The target was immunity protein 8 of a Pseudomonas polymorphic toxin system. Its binding site lay across several strands and the neighboring loops and helices, with a mix of hydrophobic and charged side chains.

Target sequence: MSITNPKVIDIWAIPKSAPDSLLLIMVDPLEWGDEAAHSEHLLLLQEKINTYITFIESEEIYSEIPDACGKHLIIRVLGLHELPEQVDWFFKRIIEILHERSIGFDFELKVKEEAPSL

The binder was a 123-residue nanobody, numbered here sequentially rather than by an antibody scheme.

Starting sequence: DVQLVESGGGLVQPGGSLRLSCAASGFTSSIKTSGWFRQAPGKEREFIGAIDLGTGTPFYAISEKGRFTISRDNSKNTLYLQMNSLRPEDTAVYYCAKSGYNFVYFPGFADYWGQGTLVTVSS

Modelled complex:
Amino acid sequence: MSITNPKVIDIWAIPKSAPDSLLLIMVDPLEWGDEAAHSEHLLLLQEKINTYITFIESEEIYSEIPDACGKHLIIRVLGLHELPEQVDWFFKRIIEILHERSIGFDFELKVKEEAPSL
Amino acid sequence: DVQLVESGGGLVQPGGSLRLSCAASGFTSSIKTSGWFRQAPGKEREFIGAIDLGTGTPFYAISEKGRFTISRDNSKNTLYLQMNSLRPEDTAVYYCAKSGYNFVYFPGFADYWGQGTLVTVSS
């Protein structure tokens, strides 16, 4: 369960707020680190995204998730850390590529809530 | 006292169905997700799915191929796992978990655990 396991589909959901959509979610738990680490992180994301595209375009998704039939499909990166500005180009590029395939793409930040702030 | 208590486990034949319950007490509003994990003998604890307590949206691991449904009853502070088309490989101890994260994916992000309920799928 994460982008470090690039050949696996992690999670799916049908949002209550958008019941005609189906989310395919990948989990990115990795810290971004410095710019030297960004390239490796983006490579993991690219490999995982390609796996998700193949899952959709091979139509394997419909045998694995029958409820996906007739839904607008969205690939979501669920990250535990804020995106550095230096990687915005990657996400904009993926949005363009997937838009041409009628596939949504977005990023959602999940924050830790370990202790109350003072 | 903070408690999570799972129930509904037992012996079931392959192809059968079972509904697990997780009754929660003593929790504060800082909890944002509630979900299910399982642990088969000799394996690591595995994520099944979770529900976002703010939106009510359930999230599922792909591995159960849509056989499981997560729901909740807010009036009873109870989380459910409906399991259908059960297989011998579903045999495990099933754990309820709660987290202050908006999403729980790994066991390490769960803040609270129940003691587990055993599900055995065998003919």
């Amino acid at each position: 369960m994460s982008i470090t396991n690039p050949k696996v589909i992690d999670i799916w959901a049908i949002p209550k707020s958008a019941p005609d959509s189906l989310l395919l979610i990948m989990v990115d738990p990795l810290e971004w680190g410095d710019e030297a680490a960004h390239s490796e992180h983006l490579l993991l994301l690219q490999e995982k995204i390609n796996t998700y595209i193949t899952f959709i375009e091979s139509e394997e998704i419909y045998s694995e998730i029958p409820d996906a039939c007739g839904k607008h499909l969205i690939i979501r990166v669920l990250g535990l850390h804020e995106l550095p500005e230096q990687v915005d180009w990657f996400f904009k590029r993926i949005i363009e590529i997937l838009h041409e395939r009628s596939i949504g793409f977005d990023f959602e930040l999940k924050v830790k809530e370990e202790a109350p702030s003072l | 006292d903070v408690q999570l208590v799972e129930s509904g486990g037992g012996l079931v034949q392959p192809g059968g169905s079972l509904r697990l319950s997780c009754a929660a007490s003593g929790f504060t509003s800082s909890i944002k997700t509630s979900g299910w994990f399982r642990q088969a003998p000799g394996k690591e604890r595995e994520f099944i799915g979770a529900i976002d307590l703010g939106t009510g949206t359930p999230f599922y691991a792909i591995s159960e191929k849509g056989r499981f449904t997560i729901s909740r009853d807010n009036s009873k502070n109870t989380l459910y796992l409906q399991m259908n088309s059960l297989r011998p490989e579903d045999t495990a101890v099933y754990y309820c978990a709660k987290s202050g994260y908006n999403f729980v994916y790994f066991p390490g992000f769960a803040d609270y655990w129940g003691q587990g309920t055993l599900v055995t799928v065998s003919s």

All structures and binding effects were computed, not measured, and may be mistaken.

In the starting model, the binder's framework residues Tyr60 and Ile62 made backbone hydrogen bonds with target Trp12 and Asp10. CDR2 lay alongside, and CDR3 reached from target Met1 across to Lys112.

## Trial 1: position 52

Mutating aspartate 52 to threonine gave a variant predicted to underperform the running best, then the starting design. Asp52, in CDR2, had no steady target contact, and the variant could not be placed reliably, so contacts did not explain the loss. The aspartate may have helped shape its loop.

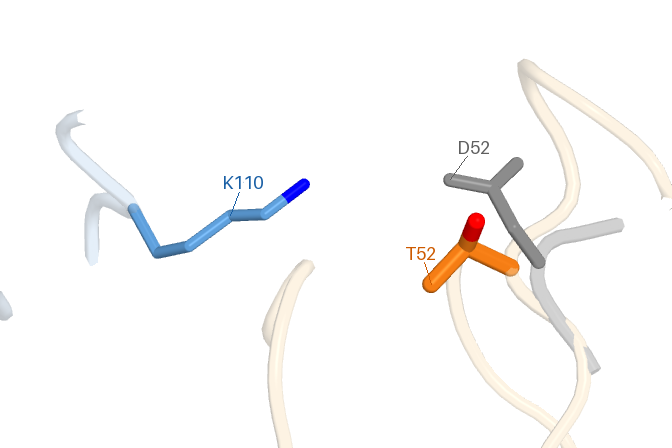
Aspartate 52 to threonine, overlaid on the earlier pose near target Lys110, with the old side chain gray, the new one orange and the target blue. Here and below, any dashes link polar atoms that lie close in one sampled model; the text counts only contacts that most of the models share.

## Trial 2: position 59

Owing to the mutation of phenylalanine 59 to tryptophan, the modelled complex weakened sharply. Phe59, in CDR2, had rested on target Ile11, Ala13 and Ile25, whereas the variant had no dependable binding mode. Tryptophan is also aromatic, so its larger ring probably fitted this hydrophobic patch poorly.

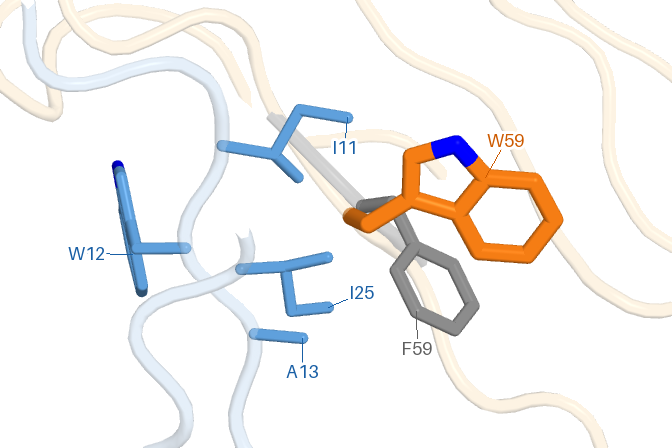
Phenylalanine 59 to tryptophan, with target Ile11, Trp12, Ala13 and Ile25.

## Trial 3: position 58

Proline 58 to isoleucine had a favorable predicted effect on binding and was carried forward. The CDR2 proline had grazed target Trp12, Ala13 and Lys16, and isoleucine only brushed Trp12, Ala13 and Ile14. Elsewhere, binder Phe103 shifted from target Leu78 to Leu80, and binder Phe106 left target Met1. These contacts offered no clear explanation, though removing proline may have let the backbone settle.

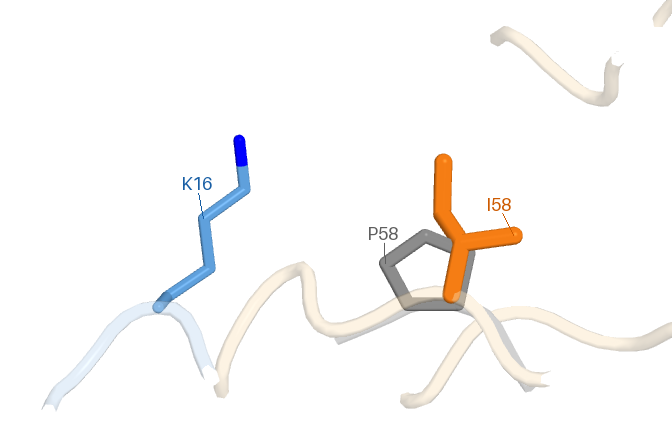
Proline 58 to isoleucine, with target Lys16.

## Trial 4: positions 100 and 102

When introduced together, glycine 100 to proline and asparagine 102 to leucine greatly impaired predicted binding. In CDR3, Gly100 had lightly touched target Glu113, and Asn102 had lain against target Lys110. No reliable complex emerged. Proline could have distorted the loop, or leucine could have suited the polar surroundings poorly, but the two were not tested separately.

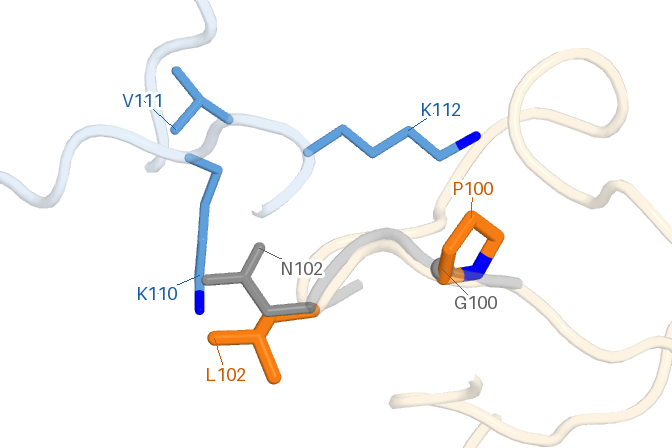
Glycine 100 to proline and asparagine 102 to leucine, overlaid on the earlier pose with target Lys110, Val111 and Lys112.

## Trial 5: position 105

The computed outcome for tyrosine 105 to arginine was a large loss against the running best. Tyr105, in CDR3, had packed against target Ile11 and Leu78, and the variant's placement was uncertain. A positive charge here may have been repelled by nearby target Lys110.

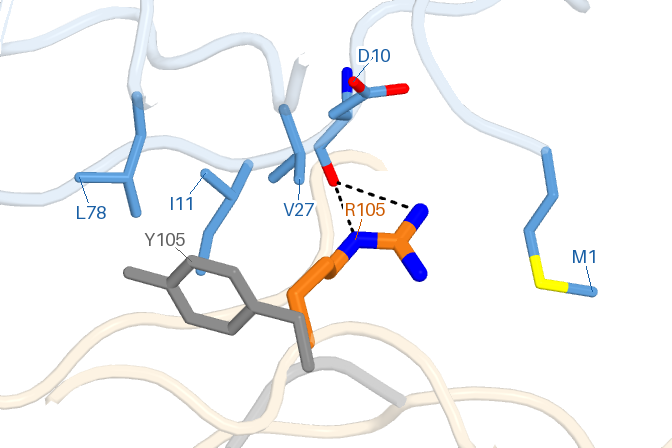
Tyrosine 105 to arginine, with target Met1, Asp10, Ile11, Val27 and Leu78.

## Trial 6: position 105

With tyrosine 105 mutated to asparagine, the binder was predicted to roughly match the running best, so tyrosine stayed. Asn105 exchanged the ring's contacts for packing against target Val27 and a hydrogen bond to Lys110. Binder Gly100 and Asn102 gained backbone hydrogen bonds with target Glu113 and Val111, while binder Phe103 lost target Leu80. The new polar bonds apparently offset the lost packing.

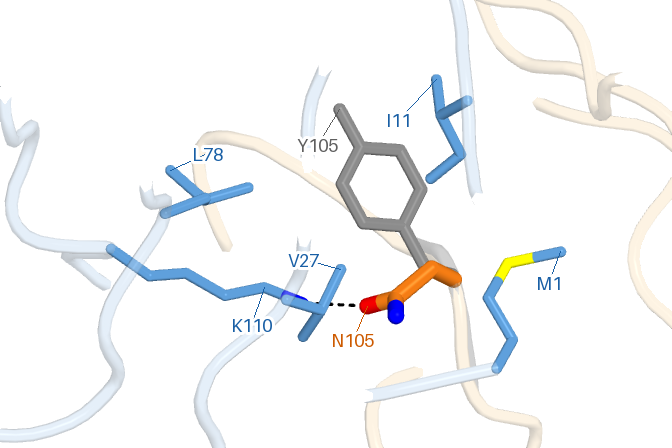
Tyrosine 105 to asparagine, with target Met1, Ile11, Val27, Leu78 and Lys110.

## Trial 7: position 101

After the mutation of tyrosine 101 to glutamate, the modelled complex stayed about as strong, and the change was not kept. Tyr101, in CDR3, had lain against target Val111 and Lys112. Glu101 touched target Lys112 and Glu113 and hydrogen-bonded to the latter's backbone, while binder Gly108 and Phe109 also engaged Lys112. Placing a negative charge beside Glu113 may have cancelled these gains.

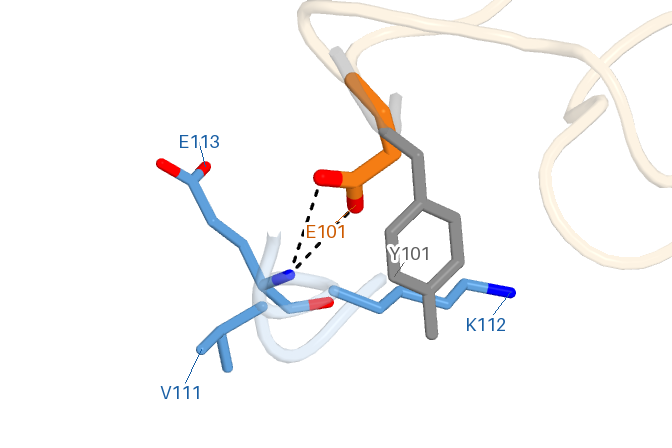
Tyrosine 101 to glutamate, with target Val111, Lys112 and Glu113.

## Trial 8: position 101

Tyrosine 101 to arginine had essentially no predicted effect and was set aside. Arg101 lost target Val111 but still packed against Lys112, which binder Phe109 now touched too. The like charges of Arg101 and target Lys112 sat close together, perhaps tolerated because solvent screened them.

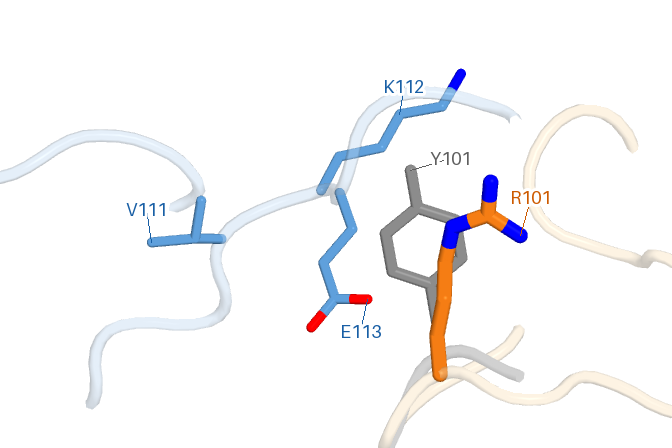
Tyrosine 101 to arginine, with target Val111, Lys112 and Glu113.

## Trial 9: positions 57 and 103

Introduced as a pair, threonine 57 to arginine and phenylalanine 103 to tyrosine severely impaired computed binding. Binder Thr57 had touched target Pro15 and hydrogen-bonded to the Lys16 backbone, while binder Phe103 had leaned on target Leu80 and Lys110. The variant had no trustworthy placement. Arginine may have broken that bond, or tyrosine's hydroxyl may have disturbed the packing, but neither could be singled out.

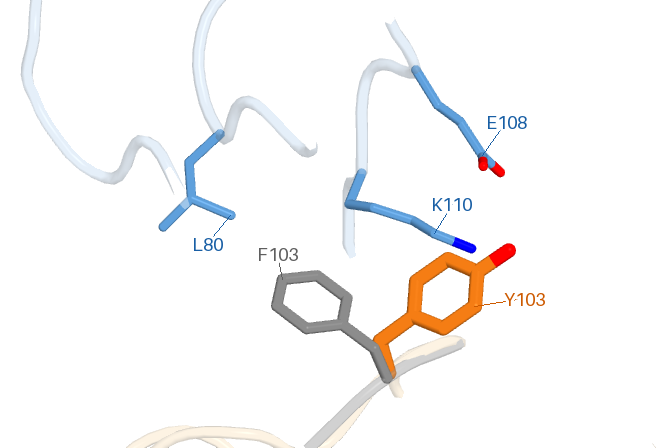
Phenylalanine 103 to tyrosine, overlaid on the earlier pose with target Leu80, Glu108 and Lys110.

## Trial 10: position 109

For phenylalanine 109 to tyrosine, the predicted outcome was a gain, and the mutation joined Ile58 in the running best. Either ring at this CDR3 position packed against target Leu80, and binder Phe103 regained target Leu78. The hydroxyl showed no bond to the target, so the benefit may have come from a small adjustment of the loop.

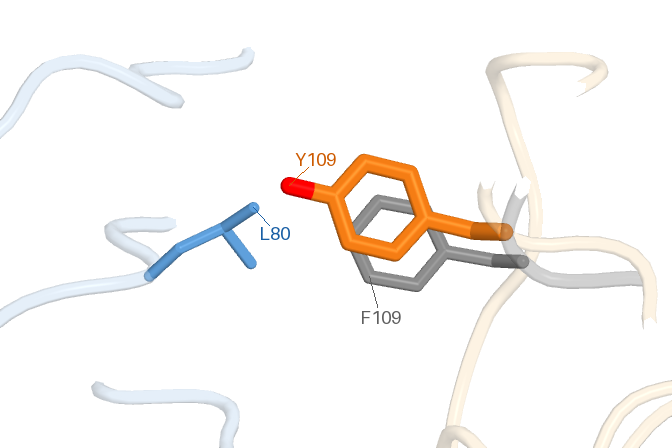
Phenylalanine 109 to tyrosine, with target Leu80.

## Trial 11: positions 59 and 105

The combination of phenylalanine 59 to arginine and tyrosine 105 to tryptophan was predicted to fall far short of the running best. Binder Phe59 had covered target Ile11, Ala13 and Ile25, and binder Tyr105 by then touched target Met1, Ile11, Val27 and Leu78. No convincing bound arrangement was found. Putting a charge on the hydrophobic patch was a plausible cause, though the bulkier Trp105 could also have contributed.

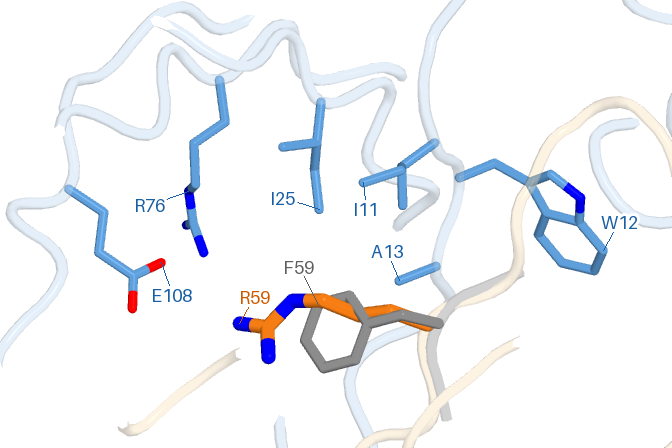
Phenylalanine 59 to arginine, with target Ile11, Trp12, Ala13, Ile25, Arg76 and Glu108.

## Trial 12: position 101

With tyrosine 101 mutated to glutamate, now alongside Tyr109, the modelled complex held about as before, and tyrosine was retained. Glu101 gave up target Val111, kept Lys112 and again bonded to the Glu113 backbone near that residue's negative charge. Binder Lys65 lost its salt bridge with target Glu64, at no evident net cost.

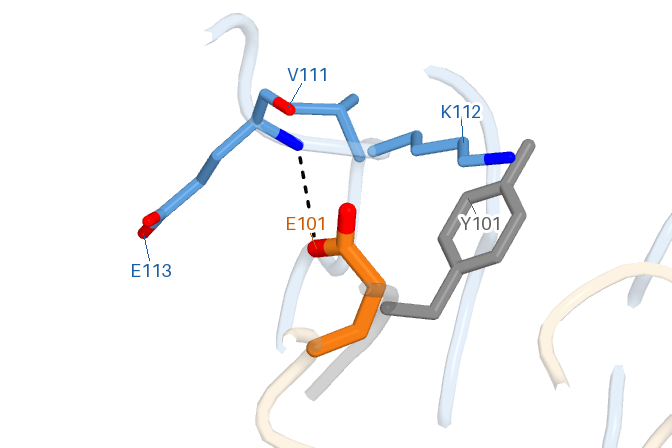
Tyrosine 101 to glutamate, beside target Val111, Lys112 and Glu113.

## Trial 13: position 55

Threonine 55 to tyrosine had a strongly unfavorable predicted effect. Both residues, in CDR2, merely skimmed target Lys16, and binder Phe103 lost contact with target Leu78. So little change did not explain so large a loss, though the bulky ring may have disturbed the loop.

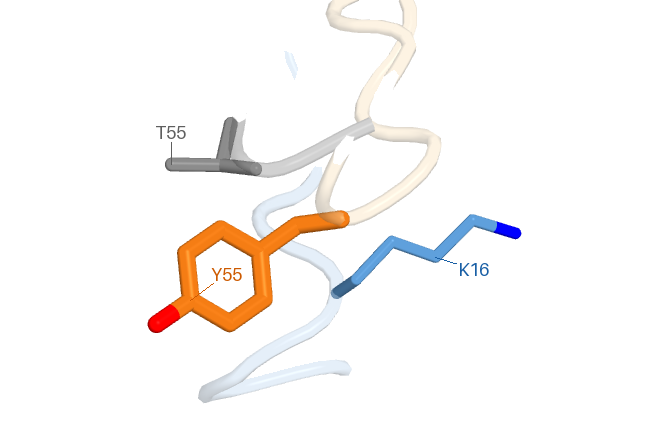
Threonine 55 to tyrosine, with target Lys16.

## Trial 14: position 101

When introduced into the binder, tyrosine 101 to isoleucine left predicted binding about the same and was not carried forward. Ile101 stayed against target Lys112 but lost Val111. Aromatic, acidic, basic and aliphatic residues had all performed alike here, suggesting that contact with Lys112 demanded no particular chemistry.

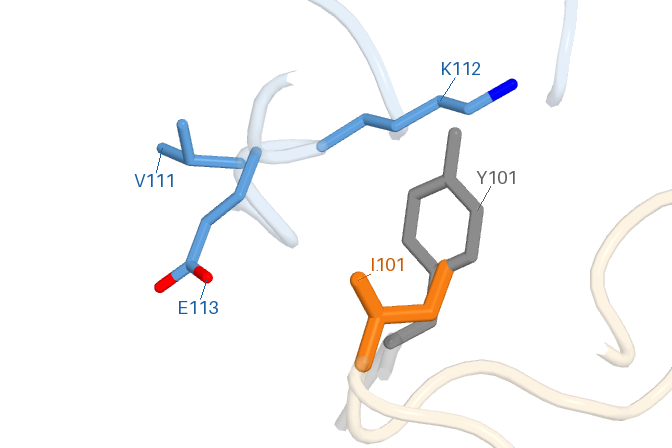
Tyrosine 101 to isoleucine, with target Val111, Lys112 and Glu113.

## Trial 15: positions 55 and 105

The computed outcome for threonine 55 to glutamate with tyrosine 105 to glutamate was a gain, and both were kept. Where Thr55 had only skimmed target Lys16, Glu55 packed against it and hydrogen-bonded to the backbone and side chain of target Ser17. Glu105 kept target Met1 and Val27, gave up Ile11 and Leu78, and formed a salt bridge with Lys110. Binder Asn102 added hydrogen bonds to the backbone of target Leu109 and Val111, and binder Tyr101 reached target Lys110. Each acid plausibly suited its neighboring lysine, but their contributions were not separated.

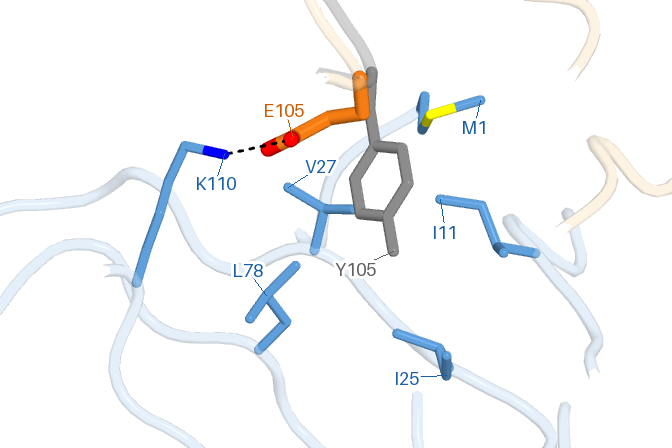
Tyrosine 105 to glutamate, with target Met1, Ile11, Ile25, Val27, Leu78 and Lys110.

## Final design and target preferences

The best design overall carried Glu55, Ile58, Glu105 and Tyr109. It was predicted to bind far better than the start, with a confidently modelled interface.

Final sequence: DVQLVESGGGLVQPGGSLRLSCAASGFTSSIKTSGWFRQAPGKEREFIGAIDLGEGTIFYAISEKGRFTISRDNSKNTLYLQMNSLRPEDTAVYYCAKSGYNFVEFPGYADYWGQGTLVTVSS

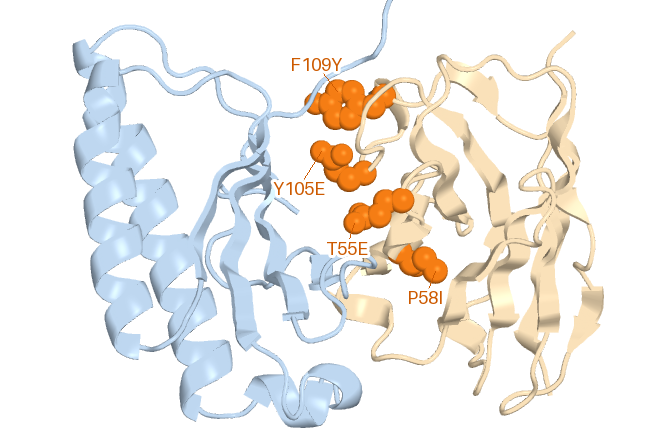
The final complex, with the target pale blue, the binder pale orange and the side chains that differ from the start as orange spheres.

The predictions favored a hydrophobic center with polar partners around it. Binder Phe47, Phe59 and Phe103 gathered around target Ile11, and binder Tyr109 covered target Leu80. Backbone hydrogen bonds held both flanks, from binder Tyr60 and Ile62 to target Trp12 and Asp10, and from binder Gly100 and Asn102 to target Glu113 and Val111. Glutamates at binder positions 55 and 105 were favored as a pair, facing target Lys16 and Lys110. Isoleucine was preferred to proline at 58, while 101 accepted every side chain tried.

The predictions argued against threonine at binder position 52, tyrosine at 55, tryptophan at 59 and arginine at 105. They also disfavored Pro100 with Leu102, Arg57 with Tyr103, and Arg59 with Trp105, each judged only as a pair.